# Nanobody design against a Metabacillus HPr family protein

The binder covers a mostly helical face of an HPr family phosphocarrier protein from Metabacillus, where exposed nonpolar side chains lie among polar and charged ones. Every structure and outcome described here is computed, and none comes from measurement.

Target sequence: MIKKQFKMKPNTGIARLSAMLVIVSSRFSSKIELEYQGHKVNLKNSAQSLMELMDLKLYPGCQFLITVHGVDAYEALHTINVHIREAQAVKNSKKLVLLENVKLSL

Starting nanobody (VHH), 122 residues: QVQLQESGGGLVQAGGSLRLSCAASGTISSDNIMGWYRQAPGKERELVAGIASGGSTRYADSVKGRFTISRDNAKNTVYLQMNSLKPEDTAVYYCAVLELSRSYPYGLSDYWGQGTQVTVSS

Predicted complex (target, then binder):
């Protein structure tokens, strides 16, 4: 079991961040959970996870914890960290990640 | 492209009921949330109710116990049963579909209907 704390930057859309977390989490076999103010959300339940995340009412500047448990836990948390960082880098987030995804996929 | 067609709005007396329907056409990911928002004149659009494809629901506090959201996944149709209507429920009601974007950048695609007027008279 590994975990990391993250901070929402001011210009991060909560719906977009939440959708990204759910989509990225679906790529791994590990159990992936987000915790905020004592509330825990399983990120592996597709649209249900998205609704639960939006109900947390995260706000810019808040901190949340992601906990990962499983055989691919390191890869999952690393990938989540990369996507959170890129989603919060407003100017280049779309272009940069697209280019890197193409290189990694091929 | 997703297109949304709303129906069921109208004029009703306080304490009455209406049932809203919204049919989505086009290709929709199985991972979606359908729902209803409303906007009264001079006010911000607000969530009324949402339902995930897996059946989980969410309601605004102002409508809990009076409104019921449901969906028919085979028809890609969402319903809002509105009971015990109050004059403050008067608004344009918008159907919405939120779809997980699996193309980078990951996020939400949102689609909106044209809106249907609900007027609750005292």
């Amino acid at each position: 079991m590994i975990k990391k704390q993250f901070k929402m930057k001011p210009n991060t859309g909560i719906a977009r961040l939440s959708a990204m977390l759910v989509i990225v989490s679906s790529r791994f076999s590990s159990k992936i959970e987000l915790e905020y103010q004592g509330h825990k959300v399983n990120l592996k339940n597709s649209a249900q996870s998205l609704m639960e995340l939006m109900d947390l009412k995260l706000y810019p500047g808040c901190q949340f914890l992601i906990t990962v448990h499983g055989v691919d836990a390191y890869e999952a948390l690393h990938t989540i960290n990369v996507h959170i960082r890129e989603a919060q880098a407003v100017k280049n987030s779309k272009k940069l990640v697209l280019l890197e995804n193409v290189k990694l996929s091929l | 492209q997703v297109q949304l067609q709303e129906s069921g709005g109208g004029l009703v007396q306080a304490g009455g009921s209406l049932r809203l329907s919204c049919a989505a056409s086009g290709t929709i990911s199985s991972d979606n949330i359908m729902g209803w928002y409303r906007q009264a004149p001079g006010k911000e659009r607000e969530l009324v109710a949402g339902i995930a494809s897996g059946g989980s629901t969410r309601y605004a506090d102002s409508v809990k116990g009076r409104f019921t959201i449901s969906r028919d996944n085979a028809k890609n149709t969402v319903y809002l049963q509105m009971n015990s209507l109050k004059p403050e429920d008067t608004a344009v009601y918008y159907c919405a579909v939120l779809e997980l974007s699996r193309s980078y950048p990951y996020g939400l695609s949102d689609y909106w209907g044209q809106g249907t007027q609900v007027t609750v008279s005292s």

Numbering runs sequentially along each chain, without an antibody scheme. At the start, the binder's CDR1 meets target S46, L50 and M51, its CDR2 meets A47, M51 and D55, and its CDR3 lies over A19, M20, I23, V24 and H83. Each variant is made from the current lead, the best design so far, and compared with it. All mutations are in the binder.

## 1. Y104R

The Y104R form of the binder is predicted to grip the target about as tightly as the starting design, which stays the lead. In CDR3, the tyrosine only grazes target E86, and the arginine only grazes target I23. Binder Y106 trades target I23 and V24 for A87, and binder S56 settles against target Q48. Position 104 appears peripheral here.

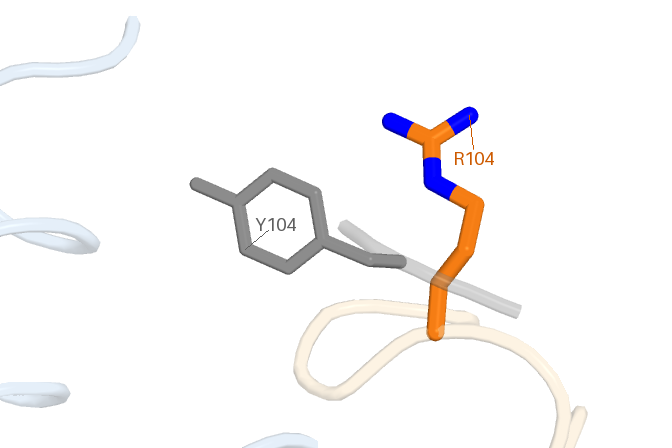
Y104R, with the old binder laid onto the new pose, the old side chain gray and the new one orange; target residues, blue in close-ups, are too distant to be drawn here. Throughout, dashed lines are the polar contacts of just the one model drawn; a bond that most other predictions lack is treated as absent in the text.

## 2. S101P

Bottom line on S101P: poorer predicted binding. The CDR3 serine makes only glancing contact with target I23, and the proline variant cannot be placed reliably on the target. With so little contact to lose, the likelier cause is proline's restriction of the loop backbone.

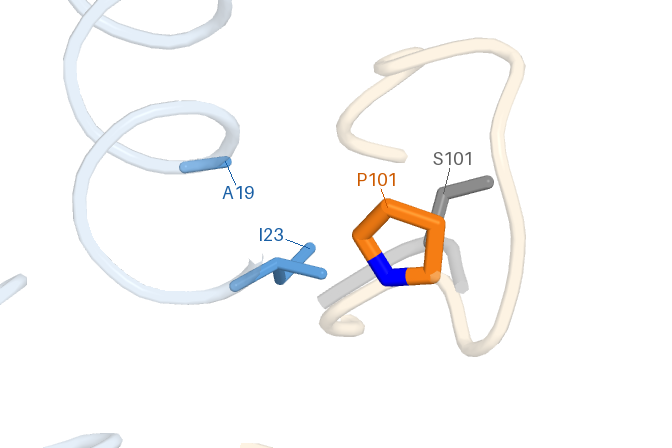
S101P beside target A19 and I23.

## 3. I33P

With I33P, the binder is predicted to be a much weaker hit than the current lead. The CDR1 isoleucine rests against target L50 and M51, a good match of nonpolar side chains. The variant has no dependable docked structure. Proline has less reach and no backbone NH, so it may disturb both the contact and the loop.

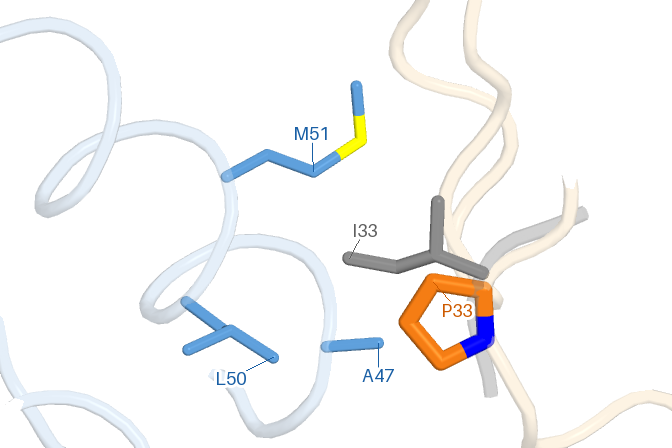
I33P, laid onto the earlier design's pose, with target A47, L50 and M51.

## 4. S56F and E99M

The predicted grip of the S56F/E99M variant tightens, and it becomes the current lead. In CDR2, S56 just brushes target Q48 and M51, whereas F56 lies against both and E52. A broad ring can cover methionine and the aliphatic stems of polar residues. Binder I33 also gains target A47. CDR3 position 99 has no stable target contact before or after, so F56 is the likelier contributor, though it is not tested alone.

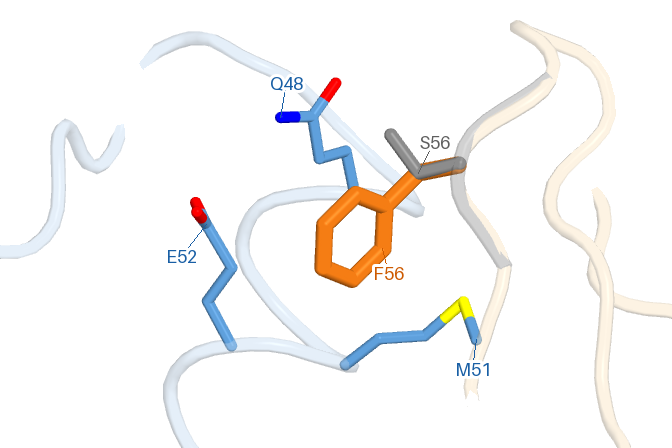
S56F, with the old binder laid onto the new pose, beside target Q48, M51 and E52.

## 5. R102H and Y106I

The R102H/Y106I form is predicted to hold the target more tightly, and both CDR3 mutations are carried forward. Histidine keeps the arginine's contact with target I23. Y106 touches target M20, I23, V24, R27 and H83 and hydrogen-bonds to R27, while I106 keeps only I23. Binder L100 gains target A47, and binder D31 loses a hydrogen bond to target S46. The contacts do not readily explain the gain; smaller side chains may let the loop seat better.

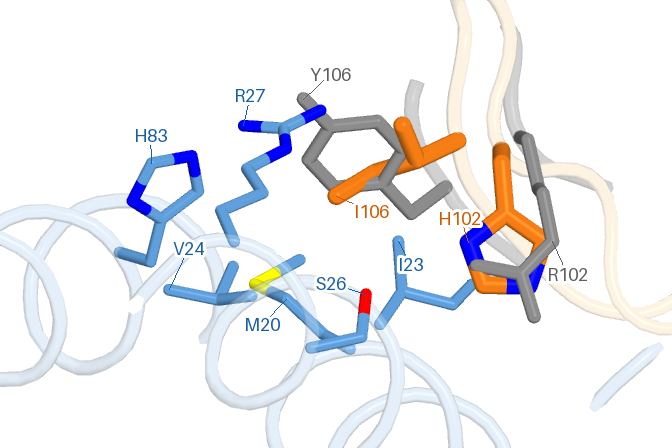
Y106I and R102H, with target M20, I23, V24, S26, R27 and H83.

## 6. G107Q

For G107Q, the bottom line is poorer predicted binding. The CDR3 glycine skims target I23, while glutamine reaches target L98, near the C-terminus. Binder Y104 and the backbone of H102 gain hydrogen bonds to target R27, but binder L100 leaves target A19. Glycine may permit a loop shape that the new polar contacts cannot make up for.

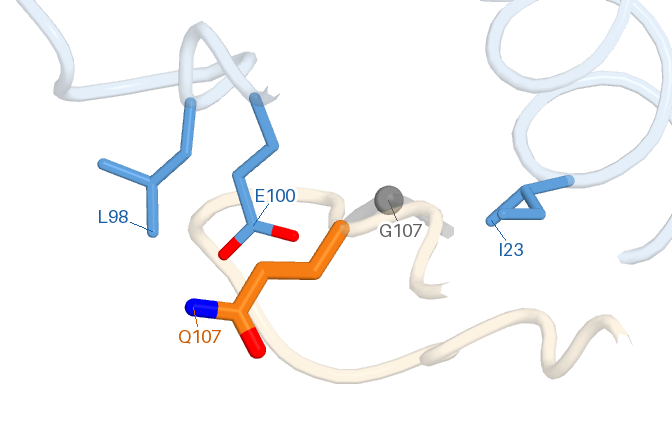
G107Q with target I23, L98 and E100.

## 7. H102L

The binder with H102L is a far weaker predicted hit than the current lead. Leucine keeps target I23 and adds S26, and binder D31 regains its hydrogen bond to target S46. However, binder L100 loses target A19 and L50. A branched, wholly nonpolar side chain at 102 may unseat this neighbor in a way that histidine's flat, polar ring does not.

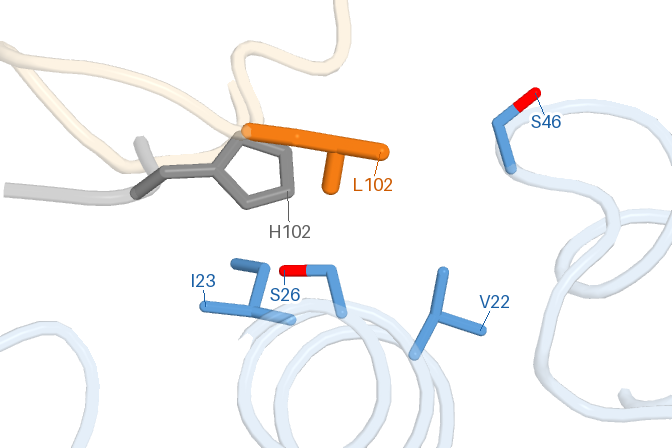
H102L with target V22, I23, S26 and S46.

## 8. I33Y

The modelled grip of the I33Y variant loosens. Isoleucine spans target A47, L50 and M51, but tyrosine retains only M51. The binder repositions and L100 loses target L50, while binder R45, L98 and W112 gain contacts with the target's C-terminal stretch. The ring seems too bulky for the place isoleucine fills.

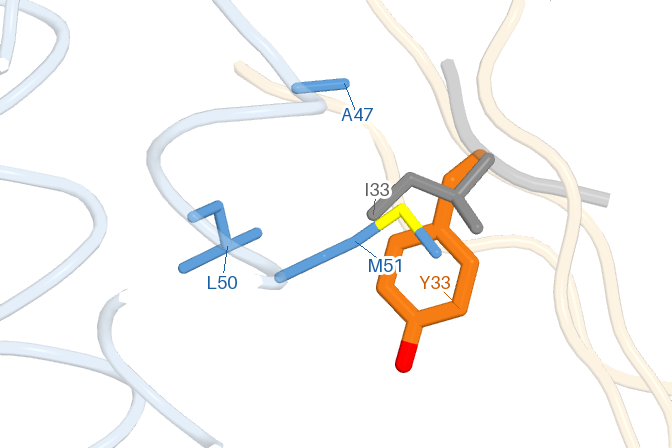
I33Y with target A47, L50 and M51.

## 9. R58W and L108F

The R58W/L108F form is expected to grip the target far less tightly, and its placement is uncertain. In the lead, R58 in CDR2 lies against target M51 and forms a salt bridge with D55, while L108 in CDR3 covers target A15 and A19. Tryptophan cannot make that salt bridge, and phenylalanine may crowd the alanines. Either could account for the loss.

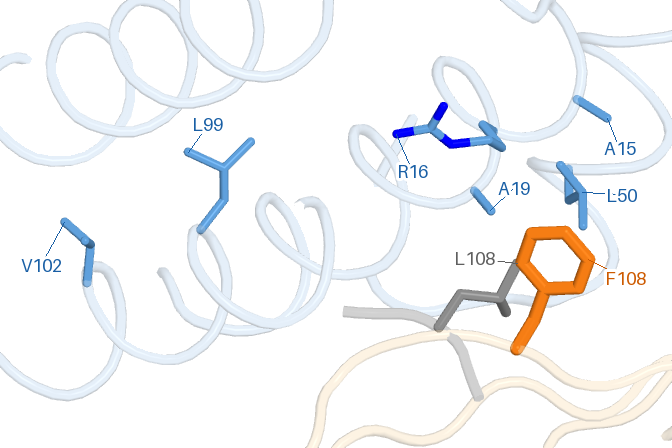
L108F with target A15, R16, A19, L50, L99 and V102.

## 10. L98P and G107T

Bottom line on L98P with G107T: much poorer predicted binding. Binder L98, at the base of CDR3, contacts target V102 and L106, and binder G107 skims target I23. No trustworthy complex emerges for the variant. Both substitutions restrict the backbone, so a distorted CDR3 is plausible, but their shares cannot be separated.

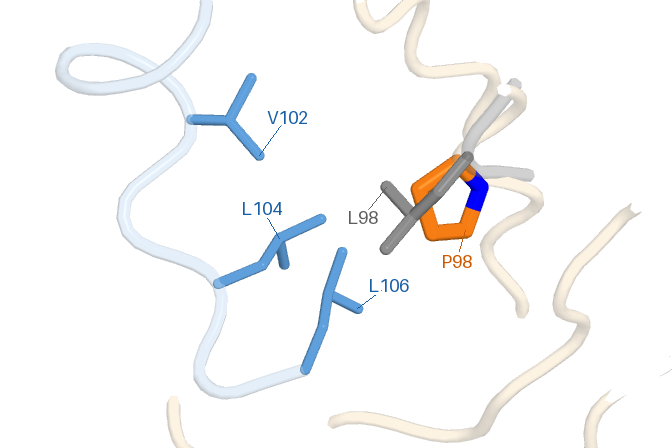
L98P with target V102, L104 and L106.

## 11. L108V

With L108V, the binder is predicted to be a weaker hit than the current lead. Leucine reaches both target A15 and A19, while valine reaches only A19. The binder sits differently, and its L100 also loses A19. Alanines project little from a helix, so covering them probably takes leucine's extra length.

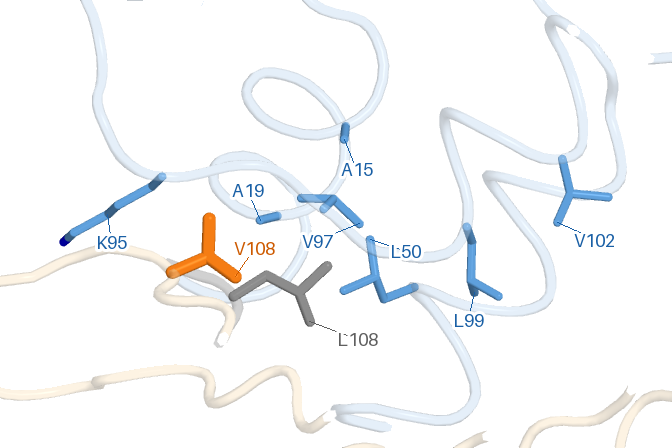
L108V with nearby target residues, including A15, A19 and L50.

## 12. L108S and D110L

The predicted grip of the L108S/D110L variant loosens. Serine gives up target A15 and hardly reaches A19. At CDR3 position 110, aspartate's contact with target V102 gives way to leucine's with target L104. The binder moves, and L100 loses target A47. This agrees with a need for nonpolar reach at 108, although D110L may contribute.

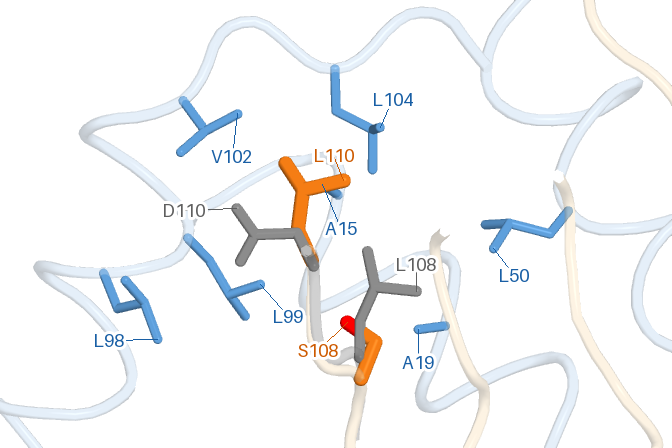
L108S and D110L with nearby target residues, including A15, A19, V102 and L104.

## 13. D31S and F56I

The D31S/F56I form is predicted to hold the target less tightly. In CDR1, D31 rests against target S46 and hydrogen-bonds to the backbone of A47, while serine only brushes them. I56 keeps target Q48 and M51 but misses E52, and binder L100 loses target A47. Both smaller side chains give up contact, so both may matter.

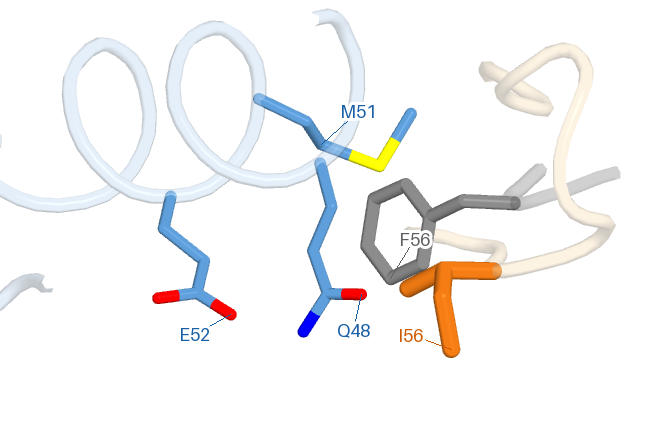
F56I with target Q48, M51 and E52.

## 14. F56S and H102A

For F56S with H102A, the bottom line is much poorer predicted binding. Serine touches and hydrogen-bonds to target Q48 but leaves M51 and E52, and alanine scarcely reaches target I23. Binder L100 loses target A47, while binder D31 gains it and binder L108 gains target L104. Removing both rings probably uncovers more surface than these additions replace.

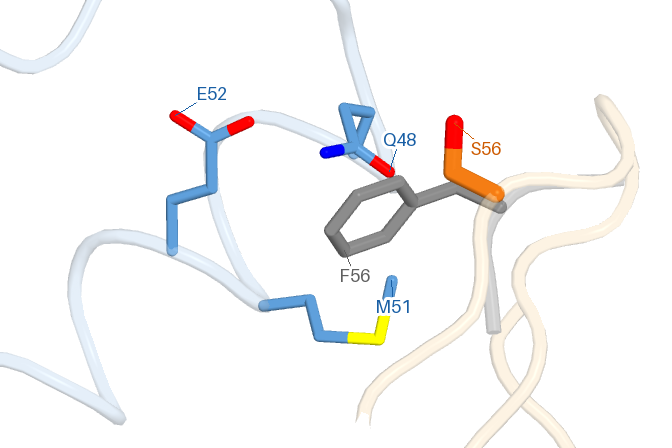
F56S with target Q48, M51 and E52.

## 15. A52R and L98Y

The binder with A52R and L98Y is a far weaker predicted hit, and its position on the target is unresolved. In the lead, A52 in CDR2 sits directly against target A47, which likely leaves little room for arginine. Tyrosine also adds bulk where binder L98 meets target V102 and L106. Neither effect is isolated.

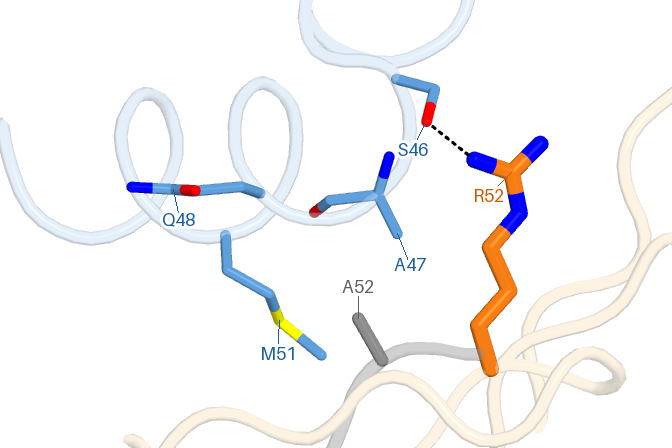
A52R with target S46, A47, Q48 and M51.

## 16. I33Q and L108V

The modelled grip of the I33Q/L108V variant loosens sharply. Glutamine keeps target M51 but loses A47 and L50, and valine again misses target A15. Binder L100 loses target I23, while binder D110 and W112 gain target L104 and L106, respectively. L108V alone costs less against the same lead, which suggests that a polar amide suits the nonpolar site around position 33 poorly.

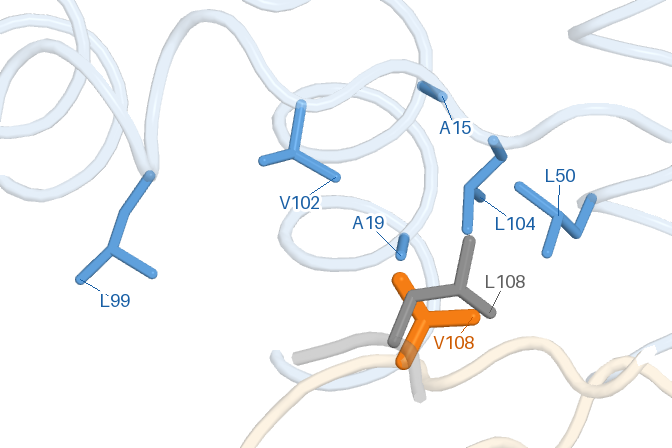
L108V with nearby target residues, including A15, A19 and L50.

## 17. F56D and L98I

The F56D/L98I form is predicted to grip less tightly. Aspartate retains only target Q48, and its charge is an unlikely match for nearby M51 and acidic E52. I98 leaves target V102 and L106 and only grazes L50. The binder's position changes, and its L100 loses target A47. The result fits a preference for a ring at 56 without proving it.

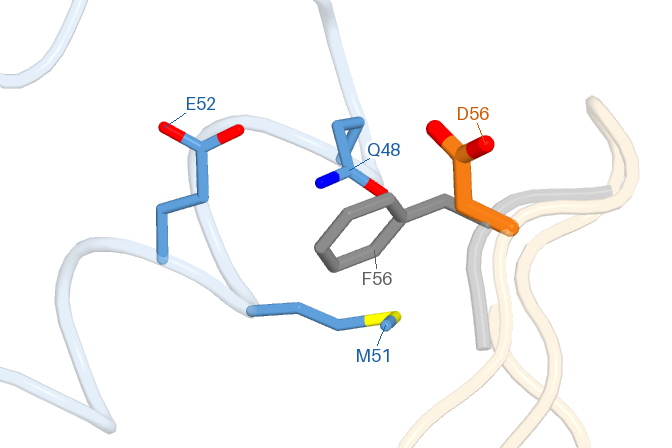
F56D with target Q48, M51 and E52.

## 18. L98H

Bottom line on L98H: improved predicted binding, and the variant becomes the current lead. Histidine gives up leucine's contacts with target V102 and L106 and only brushes target L104. Binder L100 meanwhile exchanges target A19 for V22. The histidine's own contacts do not explain the gain, which may come from how CDR3 is seated.

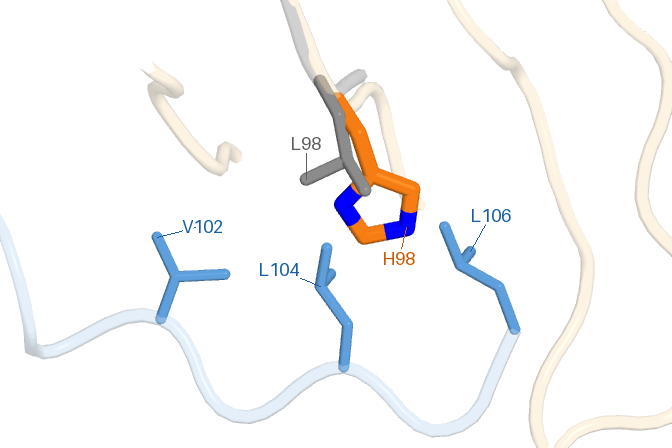
L98H with target V102, L104 and L106.

## 19. Y104R and I106F

With Y104R and I106F, the binder is predicted to be a much weaker hit than the current lead. Y104 has no stable target contact, whereas R104 forms a salt bridge with target E86. F106 extends from target I23 to M20, V24, R27 and H83, and binder R58 adds contact with target D55. Yet binder L100 loses target V22, A47 and L50. The aromatic ring may pull the loop from its seat, but Y104R is neutral alone only in the starting design and could matter here.

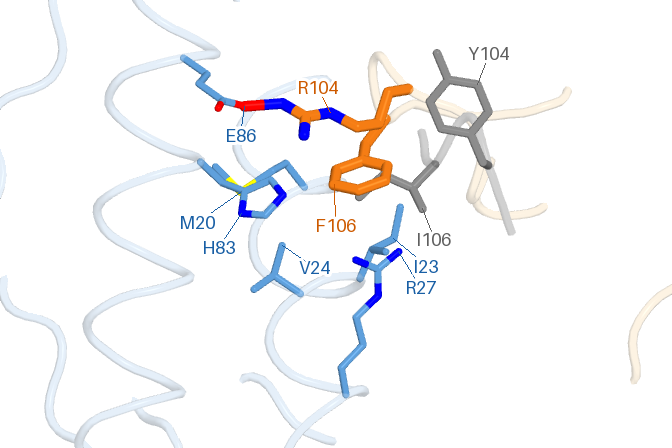
I106F and Y104R, with target M20, I23, V24, R27, H83 and E86.

## The best design

The best design is the lead from variant 18, carrying S56F, L98H, E99M, R102H and Y106I. It is predicted to bind far better than the starting nanobody, and its interface is modelled with confidence.

Final sequence: QVQLQESGGGLVQAGGSLRLSCAASGTISSDNIMGWYRQAPGKERELVAGIASGGFTRYADSVKGRFTISRDNAKNTVYLQMNSLKPEDTAVYYCAVHMLSHSYPIGLSDYWGQGTQVTVSS

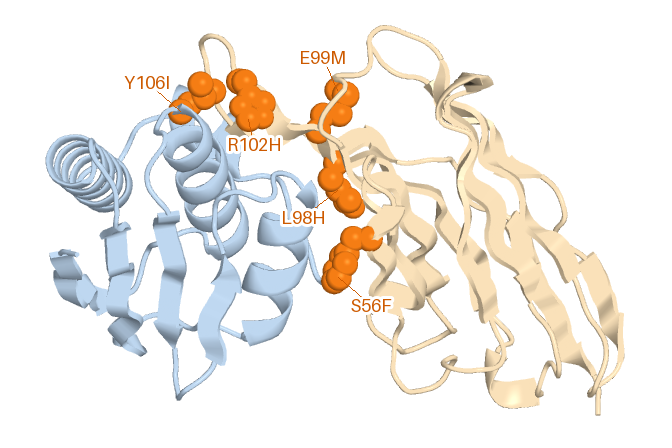
The final complex, with the target pale blue, the binder pale orange and the side chains that differ from the start as orange spheres.

## What this target wants

The predictions favor close nonpolar cover of the target's helices. Binder I33 fits target A47, L50 and M51, small A52 meets A47, and F56 spreads over Q48, M51 and E52. In CDR3, L100 contacts target V22, I23, A47 and L50, compact I106 meets I23, and L108 reaches A15 and A19. L100 is never mutated, but it loses contacts in many weaker variants, so its seating is worth watching. Binder framework residue L47 adds contact with target L106.

Polar contacts flank this core. Binder D31 hydrogen-bonds to the backbone of target A47, R58 pairs with target D55, and H102 touches target I23 and hydrogen-bonds to S26. Histidine is favored at binder position 98 despite little direct contact. Support for positions 31, 52, 56, 58 and 106 comes only from paired mutations and is less certain.

The predictions argue against proline at binder positions 33 and 101, tyrosine or glutamine at 33, leucine at 102, glutamine in place of G107, and shortening L108. Extra contacts with target R27, H83, E86 or the C-terminal stretch do not rescue variants in which L100 loses part of its hold on the helices.